Q: A methionine on a helix of ribosome-binding factor A from Anaerococcus sits amid side chains from this 89-residue minibinder.

Target: MNKRRTERISSEVKKELSKILRDDLNDPRLSTEAMVTITDVEVTNDLSYADCYVSVLGDATNKEDVLEALEQAKGYIKILIGERMRLRSMPEFRFKIDNSIEHGAYMDKLIAETIAKDKKANEERENQ

Starting binder: NHEEDEKLEVRVRREDGDLVITFEMAEVFFNFVRYAVTKLPEKYRELIRFRQKDDETWVVTIRAREPTALNLGELILRLHAYFRWLRRQ

Here is the predicted structure of the unmutated complex.
């Protein structure tokens, strides 16, 4: 399979998996306890594997719970992908944590600076 | 890929004394923004609306009086710069 076709399949699997995660999975570990995002999907040239990279954001820090929930949902995910996509074969889905957008104290700093700047601007307006 | 996930389009218009700032972004950055918005006081969260435009694109709209609208818009731009920095680590 050529590189362009593999990249297209990877992009389409990412889109469908993202929809499934948003619309079709009810596990609270994937929806209410964490904000889970599919950041990338890499399908191997022979369609043997789909490496699915997952970002976990939120106050819950249970990345293991997210991976467990995805593993438990894997059979259902495969069924839905098979119904919504036309693949020559179904790859084995491998879920991996993506730490590249892991946030930290800097986000909190940006938010606090914005609030302080806005409070100051509003106080000046009200005193005029 | 990273380039698609980092796209950010901005439009600004005035409406009835308010400034309306509209951002279009990919889902990965949108979730980063959405998480940041949960940390804002309610009075700011009320000024921000989310809409899914299509399978790949989310829209974040800020509508407020000009100093507040600009401050919240700047936050989105600073979050975008931070997001890009994180992705390159």
């Amino acid at each position: 399979m050529n590189k362009r076709r593999t990249e297209r399949i990877s992009s389409e699997v990412k889109k469908e998996l993202s929809k499934i995660l948003r619309d079709d999975l009810n596990d609270p570990r994937l929806s209410t306890e964490a904000m889970v995002t599919i950041t990338d999907v890499e399908v191997t040239n022979d369609l043997s594997y789909a490496d699915c990279y997952v970002s976990v954001l939120g106050d819950a820090t249970n990345k293991e719970d997210v991976l467990e929930a995805l593993e438990q949902a894997k059979g259902y995910i495969k069924i839905l992908i098979g119904e919504r996509m036309r693949l020559r074969s179904m790859p084995e889905f491998r879920f991996k944590i993506d730490n590249s957008i892991e946030h930290g104290a800097y986000m909190d700093k940006l938010i606090a600076e914005t609030i302080a700047k806005d409070k100051k601007a509003n106080e000046e307006r009200e005193n005029q | 890929n990273h380039e698609e996930d980092e796209k950010l389009e901005v439009r600004v218009r005035r409406e009835d004394g308010d400034l309306v700032i509209t951002f279009e972004m990919a889902e990965v950055f949108f979730n980063f923004v959405r998480y940041a918005v949960t940390k804002l006081p309610e009075k700011y969260r009320e000024l921000i609306r989310f809409r899914q435009k299509d399978d790949e694109t989310w829209v974040v709209t800020i509508r407020a009086r000009e100093p507040t609208a600009l401050n919240l818009g700047e936050l989105i731009l600073r979050l975008h710069a931070y997001f890009r920095w994180l992705r390159r680590q």

How do the two meet?

A: That target residue, Met107, touches binder helices 2 and 4. Nonpolar contacts continue along target Leu110, Ile111 and Ile115, flanked by salt bridges. All structures here, and all verdicts on binding, come from computation rather than measurement. Each trial alters the best design so far, the reference, and its substitutions carry forward only if it ranks higher.

Q: What does Tyr35Phe/Glu74Pro/Leu86Arg do?

A: It ranks lower. Phe35 lacks the hydroxyl that bonds to target Asp59, while Pro74 loses the salt bridge to target Lys117 and may strain helix 4. Arg86 trades packing on target Ile101 for contacts with Ser100 and Glu102. Any of these could contribute.

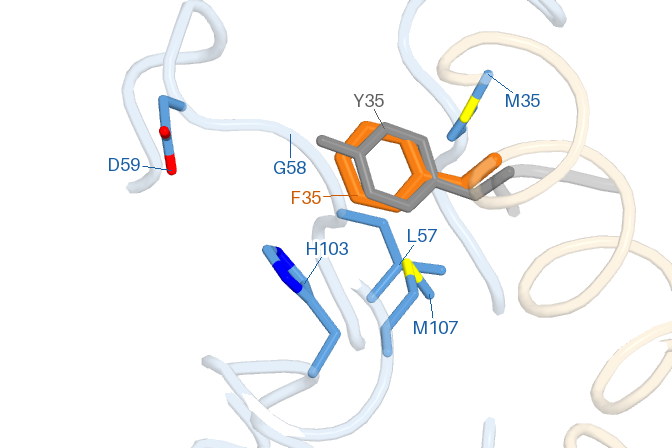
Tyr35Phe, with the old side chain gray, the new one orange, and target residues including Met35, Asp59 and Met107 blue. Here and below, any dashes link polar atoms that lie close in one sampled model; the text counts only contacts that most of the models share.

Q: And Asn31His/Lys39Leu/Leu75Val?

A: Predicted binding is weaker. His31 hydrogen-bonds to target Ser55 instead of Thr37. Leu39 retains its packing but cannot pair with target Asp108, and the shorter Val75 keeps target Thr114 while losing Leu110 and Ile111.

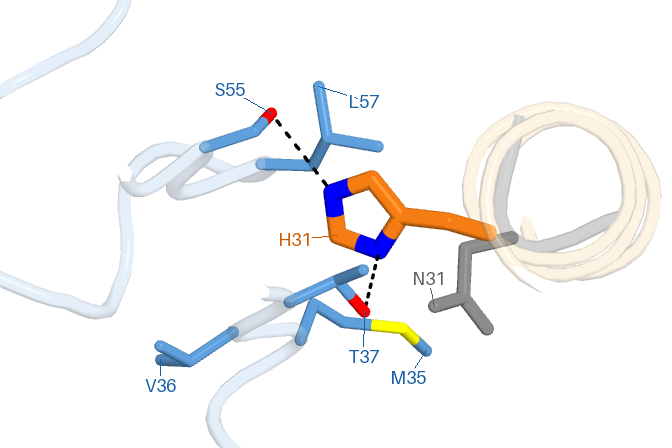
Asn31His beside target Met35, Thr37, Ser55 and Leu57.

Q: How does Asn1Gln/Tyr35Met fare?

A: It is computed to be unfavorable. Binder position 1 has no steady contact either way. In helix 2, the new methionine touches target Leu57 and Met107 but loses the Asp59 hydrogen bond and much of the ring's packing, the likelier cost.

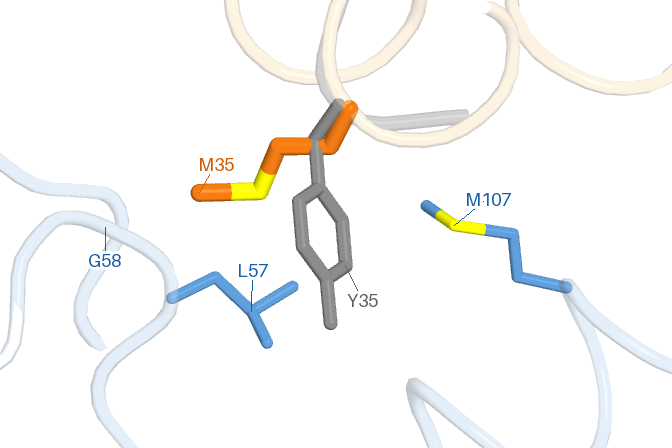
Tyr35Met near target Leu57, Gly58 and Met107, with the old binder superimposed on the new pose.

Q: What about Ala36Lys/Tyr44Trp?

A: It ranks far lower, and no reliable complex emerges. In the reference, Ala36 lies against target Met107, where a long, charged side chain may not fit. Tyr44, in helix 3, packs against target Ile115 and hydrogen-bonds to Asp118, an arrangement tryptophan may not reproduce.

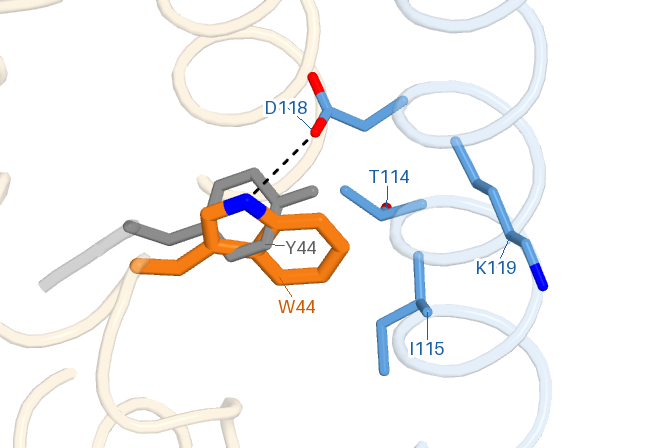
Tyr44Trp beside target Thr114, Ile115, Asp118 and Lys119.

Q: And Phe32Val/Leu79Glu?

A: Predicted binding is much weaker, with the binder's placement uncertain. Both original side chains rest on target Met107. Shrinking one and charging the other plausibly spoils that nonpolar patch.

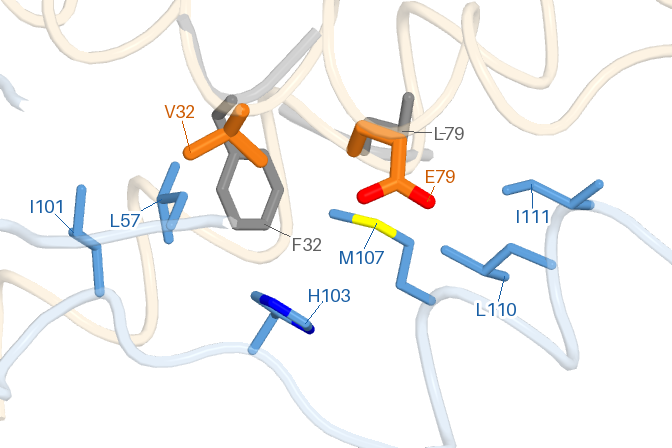
Phe32Val/Leu79Glu overlaid on the reference pose, near target Ile101, Met107 and Leu110.

Q: What happens with Glu27Ser/Leu40Tyr?

A: It is computed to be strongly unfavorable, leaving no trustworthy pose to inspect. Serine cannot keep Glu27's salt bridge to target Arg22, and tyrosine may crowd the loop where Leu40 meets target Ile115.

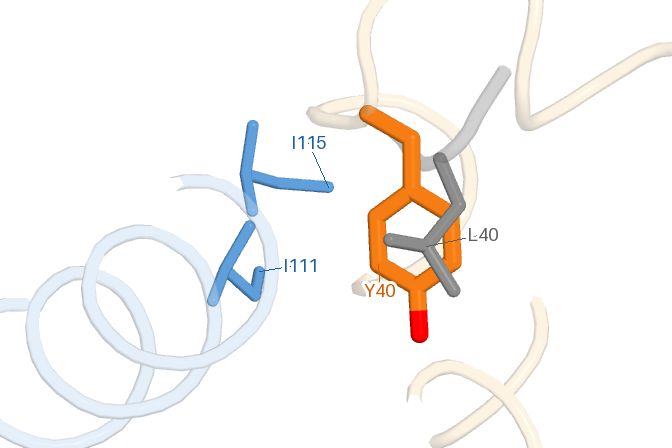
Leu40Tyr beside target Ile111 and Ile115.

Q: And Lys7Arg/Tyr82Gln?

A: It ranks far higher and becomes the reference. Loop position 7 has no steady target contact before or after. In helix 4, Tyr82 packs against target Tyr106 and Met107; Gln82 keeps the former and hydrogen-bonds to the backbone of target His103. A slimmer polar side chain may fit better here, though this trial does not isolate it. Binder Thr68 also gains a hydrogen bond to target Asn122.

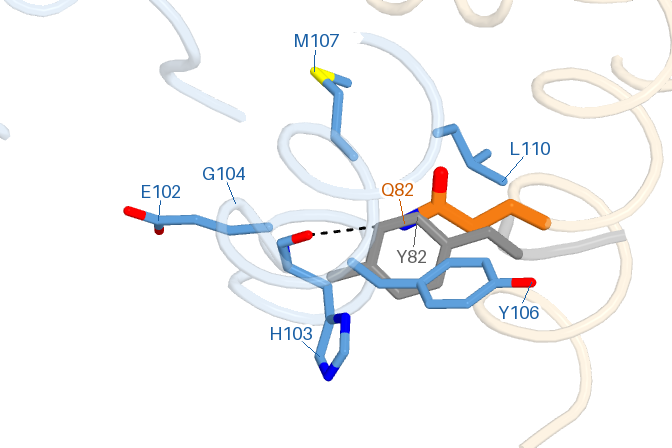
Tyr82Gln among target His103, Tyr106 and Met107.

Q: What does Asn1Ser/Glu15Val/Leu47Ala do?

A: Predicted binding is stronger, so all three enter the reference. Ser1 only grazes target Lys14, while Val15 in strand 1 and Ala47 in helix 3 make no steady target contact. Elsewhere, binder Trp58 gains packing against target Arg22, but the contacts offer no clear explanation.

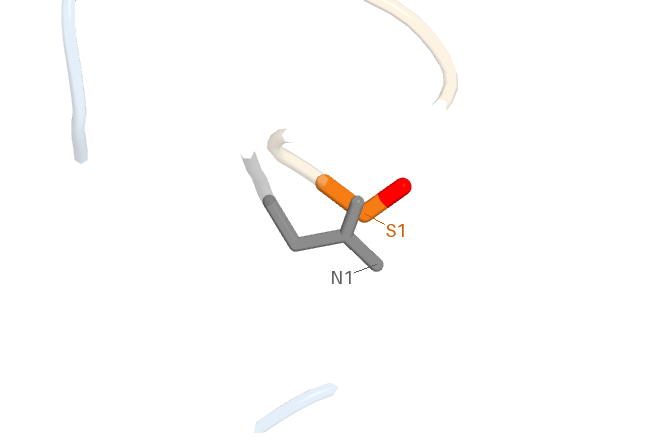
Asn1Ser, with no target residue near enough to draw.

Q: How about Ala26Gly/Glu56Val?

A: It ranks about level, and the reference stays. Both sit in binder loops: position 26 remains off the interface, and Val56 gives up what is by now a faint contact with target Lys15. Binder Gln82 also loses its hydrogen bond, suggesting that this bond alone is not decisive.

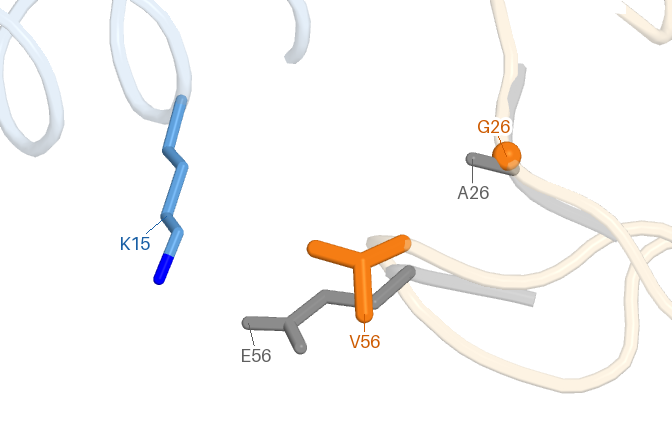
Ala26Gly/Glu56Val with target Lys15.

Q: And Ala26Gly/Glu46Arg/Trp58Phe?

A: Predicted binding is essentially unchanged, so none is kept. Binder positions 26 and 46 make no steady target contact. In strand 4, Phe58 lies against target Arg22 as tryptophan does, so the smaller ring seems sufficient.

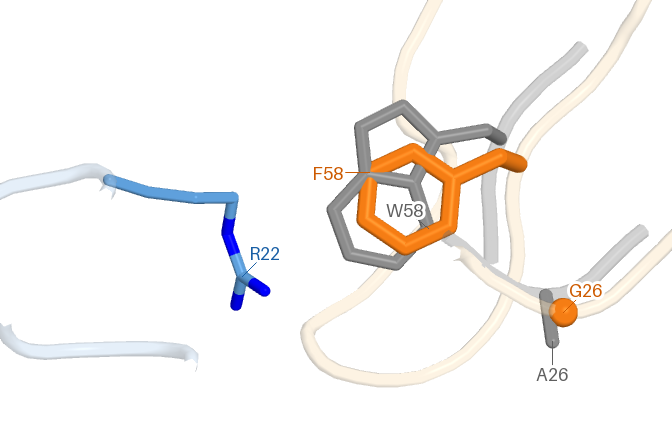
Ala26Gly/Trp58Phe with target Arg22.

Q: What comes of Arg78Lys/Gln82Tyr?

A: It ranks far lower. In helix 4, Lys78 still touches target Leu110 but loses the salt bridge to Glu113, perhaps lacking arginine's reach. Tyr82 regains target Met107 and bonds to the backbone of Gly104 instead of His103. That added packing does not rescue the pair.

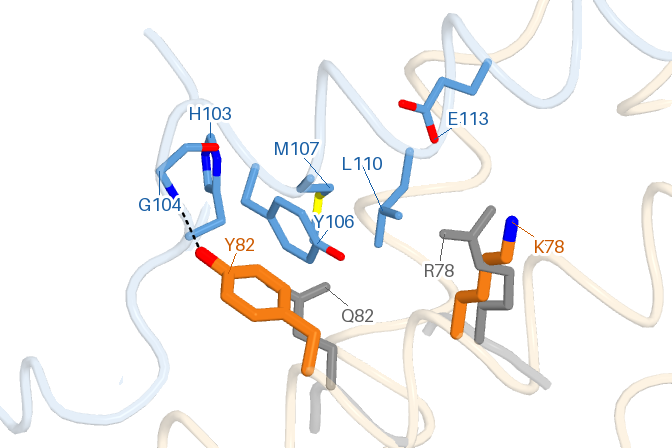
Arg78Lys/Gln82Tyr near target Gly104, Tyr106, Leu110 and Glu113.

Q: And Ser1Glu/Arg78Lys/Gln82Trp?

A: This is computed to be strongly unfavorable. Glu1 has no steady contact, and Lys78 again misses target Glu113. Trp82 packs against target His103, Tyr106 and Met107 without a hydrogen bond. Since both trials combine Lys78 with a ring at 82, their effects remain entangled.

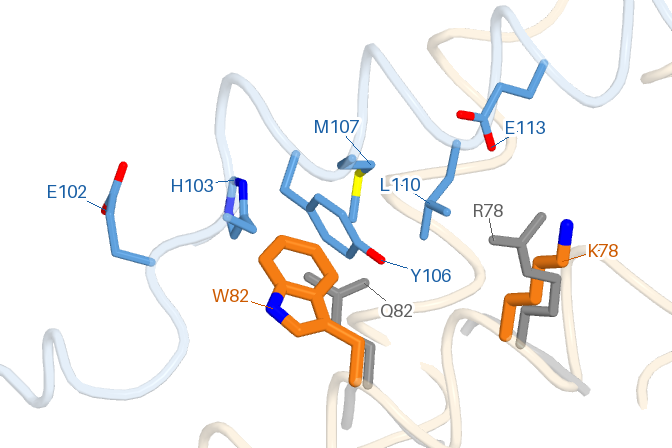
Arg78Lys/Gln82Trp near target His103, Tyr106, Met107 and Glu113.

Q: How does Glu4His/Arg34Asn fare?

A: Predicted binding is far weaker, without a dependable pose. Glu4 merely brushes target Lys15, whereas Arg34, in helix 2, packs against target Met35 and bonds to the backbone of Thr32. Asparagine is probably too short to do both.

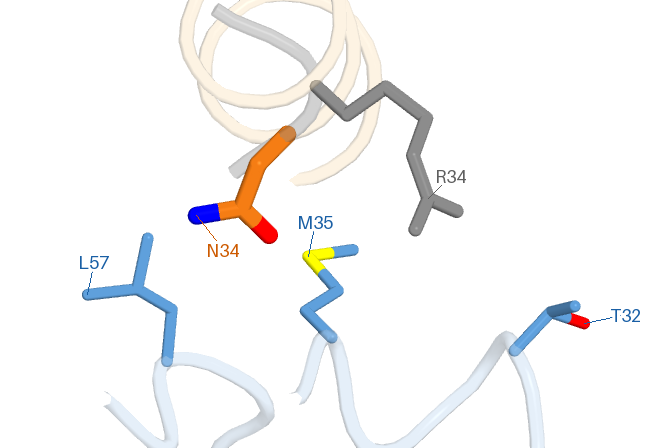
Arg34Asn overlaid on the reference pose, near target Thr32, Met35 and Leu57.

Q: What about Val28Leu/Lys39Gly?

A: It ranks much lower, and the complex is uncertain. Leucine may be too bulky where Val28 meets target strand residues Thr37 and Thr39. Glycine removes the side chain that lies across target Met107 and Ile111 and pairs with Asp108, and it may loosen helix 2.

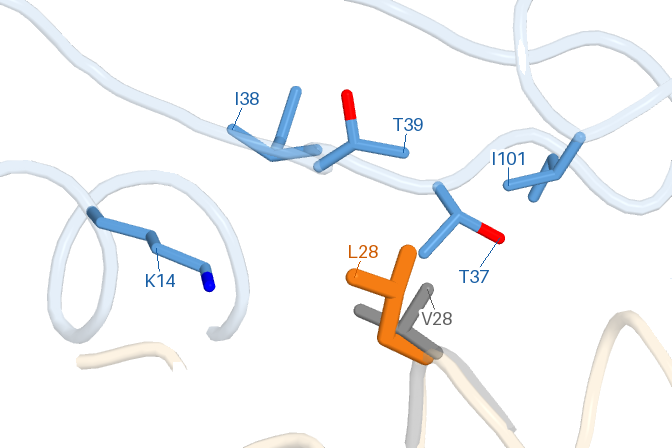
Val28Leu overlaid on the reference pose, near target Thr37, Ile38 and Thr39.

Q: And Tyr35Phe/Gln82Tyr?

A: It is computed to be highly unfavorable, with no settled placement. It removes the hydroxyl that bonds to target Asp59 and restores the ring beside target Tyr106. Each substitution appears in another lower-ranking trial, but neither is tested alone.

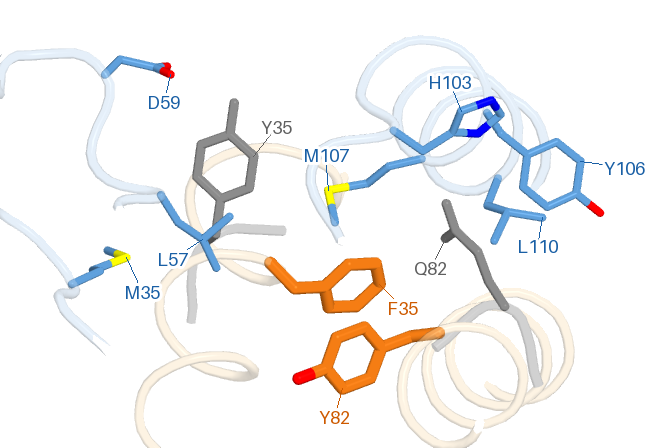
Tyr35Phe/Gln82Tyr overlaid on the reference pose, near target Asp59, His103, Tyr106 and Met107.

Q: What does Asp5Glu/Lys39Gly/Leu86Lys do?

A: Predicted binding is much weaker, and the new contacts cannot be read reliably. In the reference, Asp5 pairs with target Lys14, Lys39 pairs with target Asp108, and Leu86 rests on target Ile101 and His103. Deleting the lysine side chain and putting charge beside an isoleucine are both plausible costs.

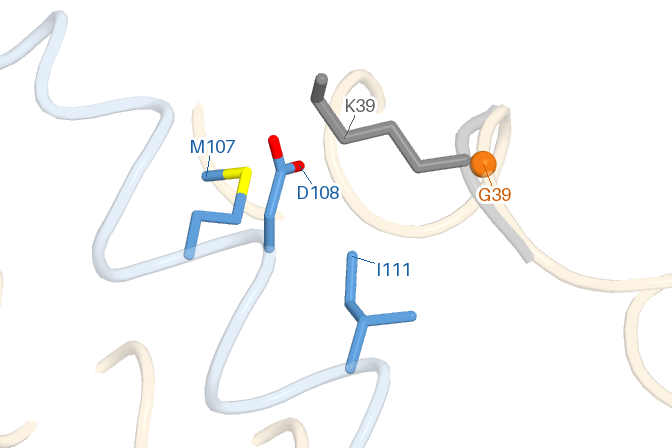
Lys39Gly overlaid on the reference pose, near target Met107, Asp108 and Ile111.

Q: And Glu56Val/Trp58Phe?

A: It ranks higher and becomes the reference. Val56 now packs against target Lys15, Phe58 keeps target Arg22, and binder Glu27 adds packing on that arginine. Each substitution appears earlier in a neutral trial alongside Ala26Gly, so they may cooperate, or the glycine may mask a gain.

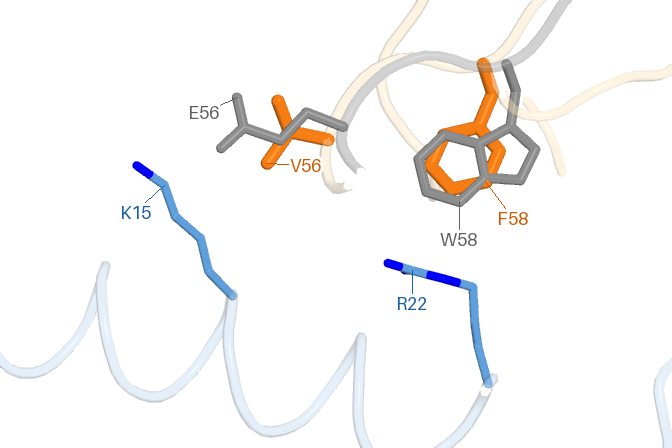
Glu56Val/Trp58Phe beside target Lys15 and Arg22.

Q: Which design is best overall?

A: This last one, which ranks far above the start and has a confidently predicted interface. It carries Asn1Ser/Lys7Arg/Glu15Val/Leu47Ala/Glu56Val/Trp58Phe/Tyr82Gln.

Final binder: SHEEDERLEVRVRRVDGDLVITFEMAEVFFNFVRYAVTKLPEKYREAIRFRQKDDVTFVVTIRAREPTALNLGELILRLHAQFRWLRRQ

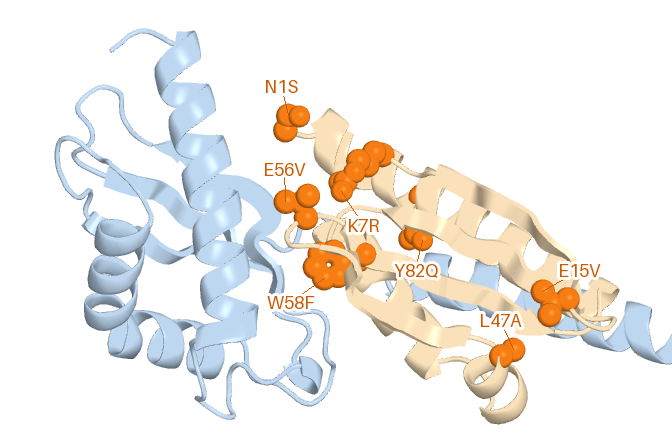
The final complex, with the target pale blue, the binder pale orange and side chains differing from the start as orange spheres.

Q: What does this target want from a binder?

A: The predictions favor nonpolar cover for target Met107 and its helix, supplied by binder Phe32, a small Ala36, Leu75 and Leu79. Nearby, they favor a compact Val28 against the target strand and Leu86 against target Ile101.

Around that core, they favor side chains that both pack and make a polar bond. From binder to target, these are Tyr35 to Asp59, Tyr44 to Asp118, Lys39 to Asp108, Arg78 to Glu113, Glu27 to Arg22, and Arg34 and Gln82 to the backbone. At the edge, binder Val56 and Phe58 together appear to suit the long side chains of target Lys15 and Arg22.

Designs rank lower when they put charge into the nonpolar patch, shorten those bonding side chains, place proline or glycine at helical contact positions, or carry a bulky ring at binder position 82. Because every trial combines substitutions, each single-position preference remains an inference.